Interviewer: How does a small protein grip a surface that mixes exposed strand edges, greasy patches and scattered charges? The target is a TIGR02281 family clan AA aspartic protease from Bacteroidota, possibly just one domain of it.

Its sequence is: MQERWEASRTESVQVQRAGGSNILKMREERGTYYVPITINGIPMEFIFDTGASIISISAAEAIFLMRQGKLLESDILGTSYFSDATGTISEGTRINLREVQIGNKKLTNVEASVVHNMEAPLLLGQSALNRFGKVTIDYRNNQLTLE

The starting minibinder, 73 residues long, is: RFRFVPLSRRQARRALRRAARRIARRFREYIRRLRRRARREGGDAVREDFAAAYRFFFLLFKHVARELRRLRQ

Designer: It has to match both backbone and side chains. The binder's N-terminal loop pairs with the target strand carrying Y81 and S83. Helix 1 runs past target E91 and H116, and helix 2 covers target I63, M66 and I76. Every structure here, and every gain, loss or tie, is a computational estimate rather than a measurement.

Interviewer: Is complex formation favoured or disfavoured by E48D with H63W?

Designer: Strongly disfavoured, in the prediction. In helix 2, E48 forms a salt bridge with target R67, and H63 rests on target I76. Aspartate shortens the acid's reach and tryptophan needs more room, so either could be at fault. The variant cannot be placed reliably on the target, leaving no contacts to tell them apart.

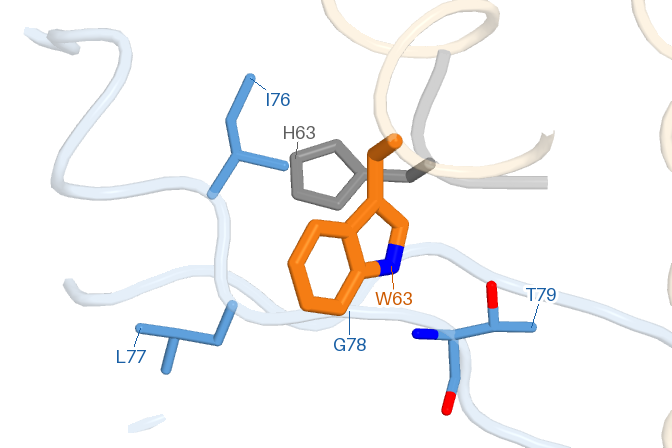
H63W beside target I76, L77, G78 and T79, with the old side chain gray, the new one orange and target residues blue. In every panel, a dashed line is a polar contact in that particular model; the text follows the consensus of the predictions, so the two can differ.

Interviewer: R22Y: keep or toss?

Designer: Toss; predicted binding worsens. R22, in helix 1, forms a salt bridge with target E91. Tyrosine lies against target H116 and N117 instead, while binder R26 loses its contact with N117. The ring's packing apparently does not repay the lost charge pair.

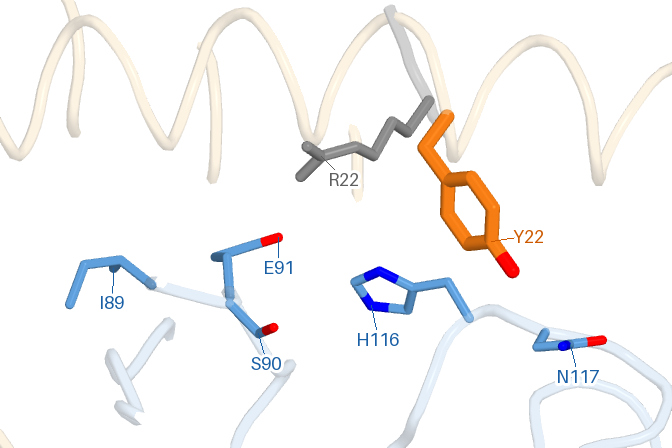
R22Y with target I89, S90, E91, H116 and N117.

Interviewer: How does F57E with L59M stack up against the current lead?

Designer: Far behind on predicted binding, so the starting design stays. In helix 2, F57 touches target I63, and L59 sits against target M66, E73 and I76. No trustworthy arrangement emerges for the variant. Putting a charge on a greasy patch is a plausible cause, but methionine's part cannot be separated out.

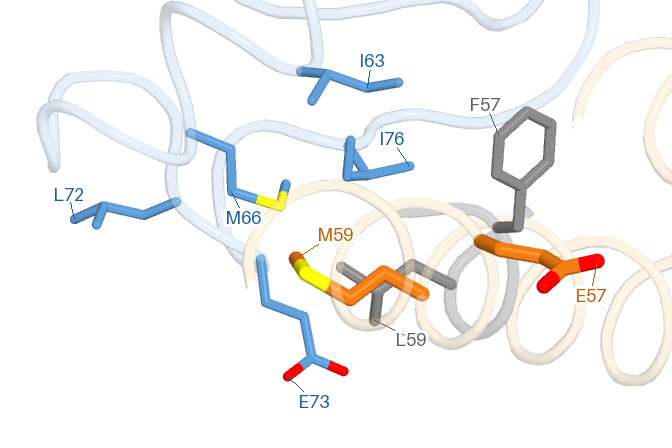
L59M and F57E with target I63, M66, L72, E73 and I76.

Interviewer: How does R3K change affinity?

Designer: The prediction leaves it about unchanged. This loop residue makes a backbone-to-backbone hydrogen bond with target S83, and lysine preserves both that bond and the positive charge. Binder L16 slips off target T79 at no evident cost. The lead keeps R3.

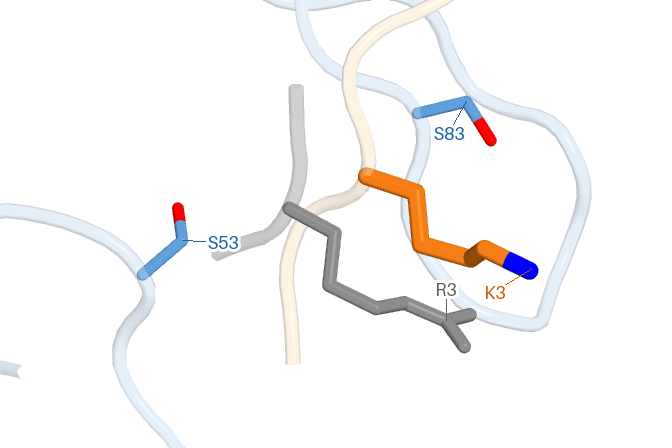
R3K with target S53 and S83.

Interviewer: Is binding lower or higher after R3W?

Designer: Neither; it is predicted to be essentially the same. Tryptophan retains the backbone bond and adds packing against target S83 and D84. Those small polar residues probably offer a large ring little hydrophobic reward, and the mutation is not carried forward.

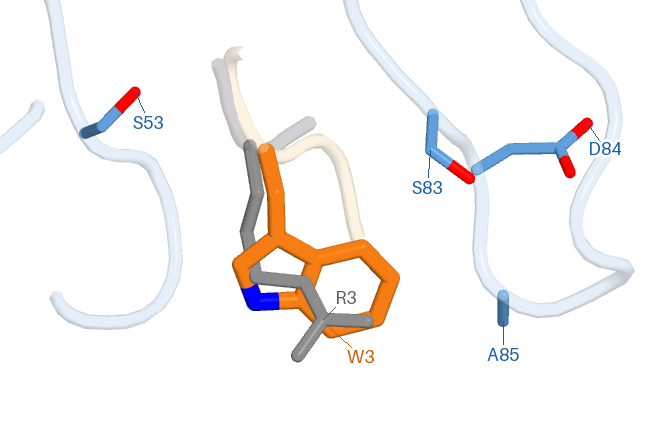
R3W with target S53, S83, D84 and A85.

Interviewer: Should I prioritize R3M when choosing binders to make?

Designer: No particular reason; expected binding is unchanged, and the lead stands. Methionine drops the charge but keeps the bond to target S83. With basic, aromatic and aliphatic side chains faring alike, this position seems to work mainly through its backbone.

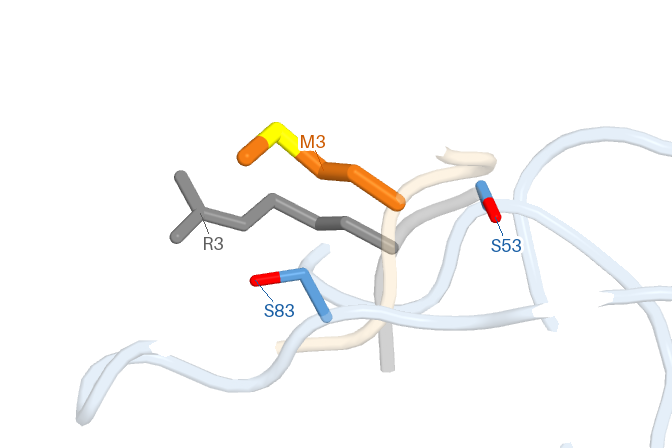
R3M with target S53 and S83.

Interviewer: Does L60V favour or disfavour the complex?

Designer: It is strongly favoured in the model, and this variant becomes the current lead. In helix 2, leucine touches target T93 and H116, whereas valine touches only T93. Meanwhile binder F56 gains contact with target I76 and V114, and binder I23 with target E91. My inference is that the shorter side chain lets its neighbours settle closer.

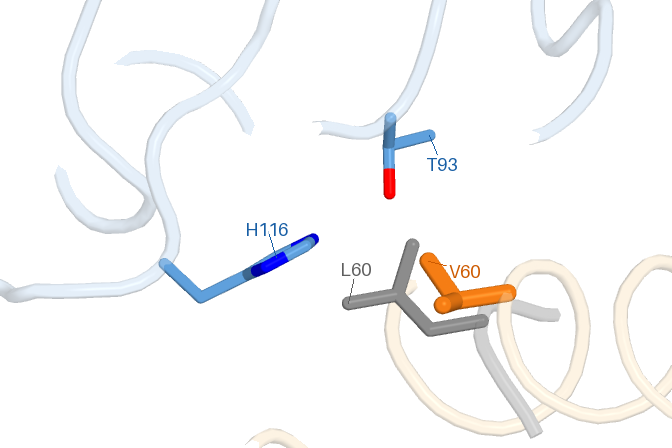
L60V with target T93 and H116.

Interviewer: And F2R, keep or toss?

Designer: Keep; computed binding improves, making this the current lead. F2, in the loop, lies against target F82 and L123, with a backbone hydrogen bond to target S53. Arginine keeps those partners, reaches target V115 and adds a hydrogen bond to target S56. Its long carbon stem can stand in for the ring while its tip finds a hydroxyl, which may explain the gain.

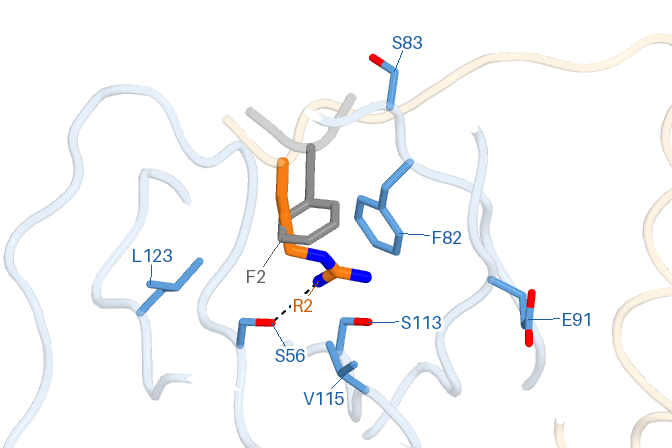
F2R with target S56, F82, S83, E91, S113, V115 and L123.

Interviewer: Where does A12R with Y30V stand against the lead?

Designer: Ahead on predicted binding, so both mutations are carried forward. Both are in helix 1. Position 12 only grazes target Y81, as alanine or arginine. Y30 touches target I63 and M118, and valine keeps just M118. Binder A52 now meets target I63 and M66, although binder F56 leaves I63. Removing bulk may let helix 2 reseat, but neither mutation can take the credit alone.

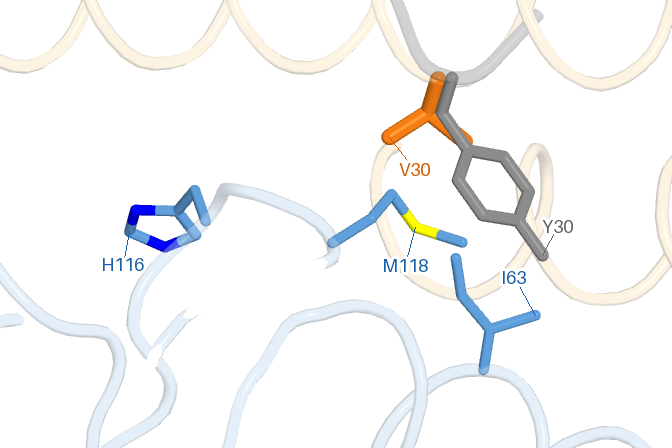
Y30V with target I63, H116 and M118.

Interviewer: What does K62R do to affinity?

Designer: Little or nothing, by the prediction, so K62 stays. Either residue forms a salt bridge from helix 2 to target E73, suggesting that the charge matters more than the group carrying it. A hydrogen bond that the lead now makes from R3 to the backbone of target G51 disappears without evident penalty.

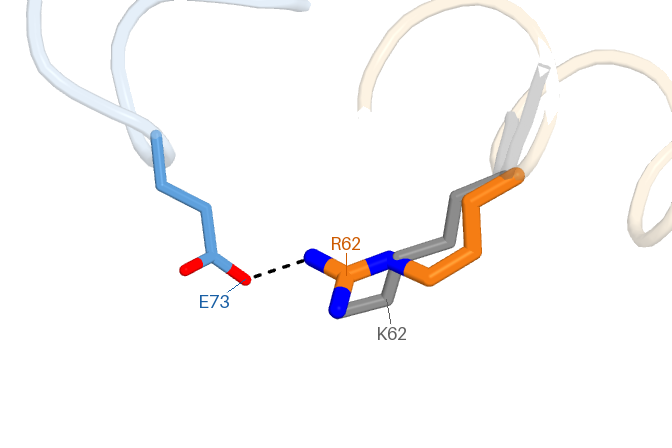
K62R with target E73.

Interviewer: Is binding lower or higher after L7T with A19L?

Designer: Lower, as modelled, and the pair is dropped. In the loop, L7 rests on target Y81, while threonine finds no lasting contact. In helix 1, A19 touches target E91, and leucine extends to T79 and Y81 as well. The binder shifts: its R26 gains a salt bridge with E91, but its R1 leaves target G51 and its R2 loses target S53 and F82. Either a lost anchor or a new wedge could be dislodging the loop.

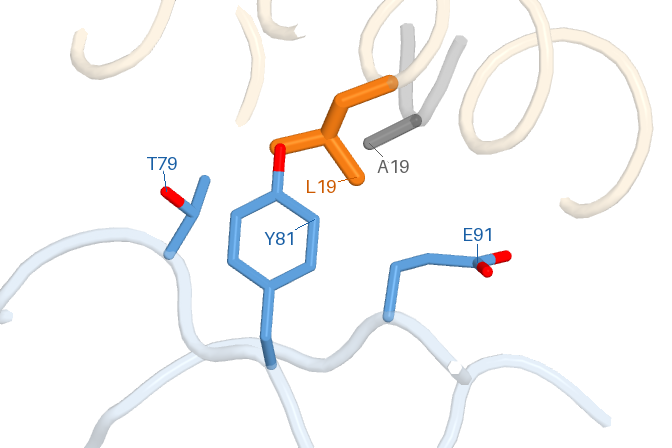
A19L with target T79, Y81 and E91.

Interviewer: Does R1N with E29Q deserve priority?

Designer: Not especially; predicted binding holds level, and the lead is unchanged. At the loop's tip, asparagine keeps arginine's contact with target G51 and adds a hydrogen bond to target D49. Position 29, in helix 1, stays clear of the target either way. A bond at a chain end may gain little over bonding to water.

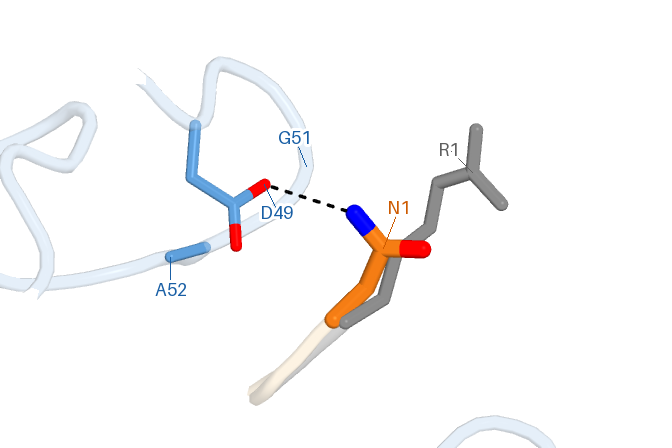
R1N with target D49, G51 and A52.

Interviewer: Is complex formation favoured or disfavoured by R3S with V60Y?

Designer: Disfavoured, according to the prediction, so neither is adopted. Serine keeps the backbone bond to target S83 but loses the bond to G51. Tyrosine adds target T79 and H116 to valine's contact with T93, yet binder F4 comes away from target S53, S80 and F82. Given the earlier tolerance at position 3 and valine's advantage over leucine, I suspect bulk at 60, though this pair cannot prove it.

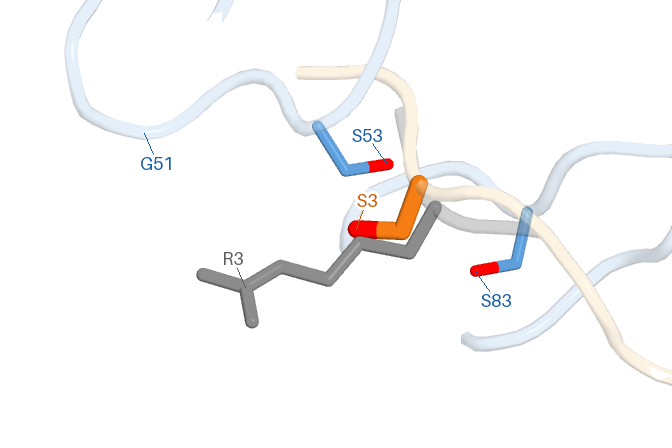
R3S with target G51, S53 and S83.

Interviewer: F4L with S8P: keep or toss?

Designer: Either; computed binding is about the same, so the lead stays. In the loop, F4 spreads across target S53, I54, S80 and F82. Leucine gives up I54 and S80 but keeps the others and the backbone bond to S53, which may be enough. Further along the loop, neither serine nor proline at position 8 holds on to the target.

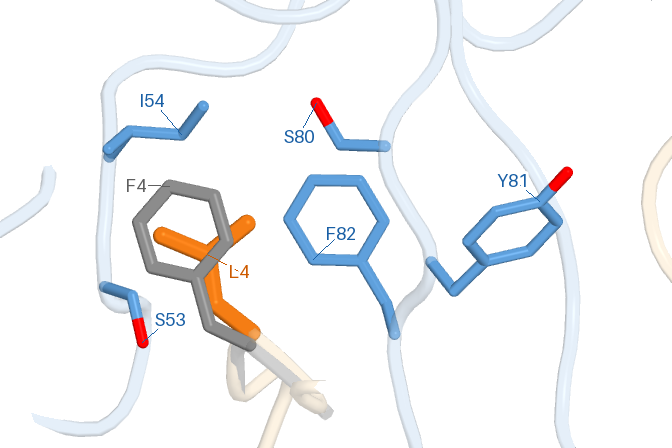
F4L with target S53, I54, S80, Y81 and F82.

Interviewer: How does R55E compare with the current lead?

Designer: Roughly level on predicted binding, and it is not taken up. Both side chains lie against target M66 from helix 2. That contact presumably uses their carbon stems, which would explain why reversing the charge matters so little.

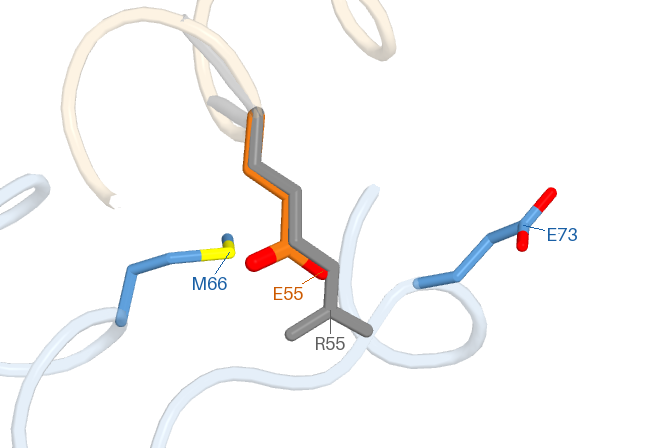
R55E with target M66 and E73.

Interviewer: How does R12W change affinity?

Designer: It lowers the predicted affinity, so R12 stays. Arginine only brushes target Y81 from helix 1, while tryptophan sits against it, and binder R55 gains a salt bridge with target E73. But binder F4 loses its packing on target S53 and F82, and R3 loses its bond to target G51. The large ring seems to gain its contact at the loop's expense.

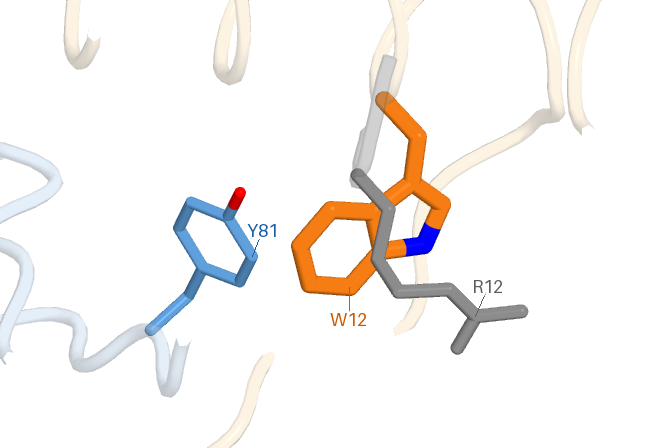
R12W with target Y81.

Interviewer: Which design comes out best overall?

Designer: The one carrying F2R, A12R, Y30V and L60V. It is predicted to bind far better than the start, with a confidently modelled interface.

Its sequence is: RRRFVPLSRRQRRRALRRAARRIARRFREVIRRLRRRARREGGDAVREDFAAAYRFFFLVFKHVARELRRLRQ

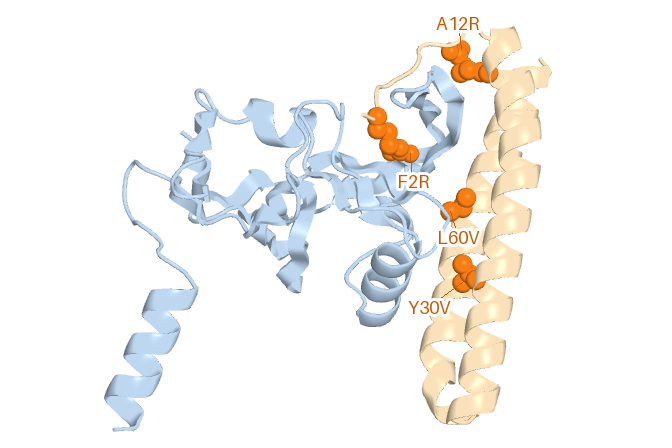
The final complex, with the target pale blue, the binder pale orange and the side chains that differ from the start as orange spheres.

Interviewer: So what does this target want from a binder?

Designer: The predictions favour a well-seated N-terminal loop, with binder positions 2, 3 and 5 pairing their backbones with target S53, S83 and Y81. Position 2 does better with arginine, which combines packing with hydrogen bonds to target S56 and S113. Position 3 accepts varied side chains, while the best design keeps hydrophobic ones at 4, 5 and 7, against target F82 and Y81.

On the helices, they favour a positive charge at binder position 22 for target E91, and either lysine or arginine at 62 for target E73. The best design also sets its R33 against target E119, its E48 and D49 against target R67, and its hydrophobic F56 and L59 over target M66 and I76. Valine is favoured at 60, and at 30 when accompanied by R12.

The predictions argue against tyrosine at 22, tryptophan at 12, and the pairs E48D with H63W and F57E with L59M. Bulk at 19 or 60 is also suspect, though the evidence at 19 comes only from a paired change. Above all, avoid adding a local contact that pulls the loop off target F82.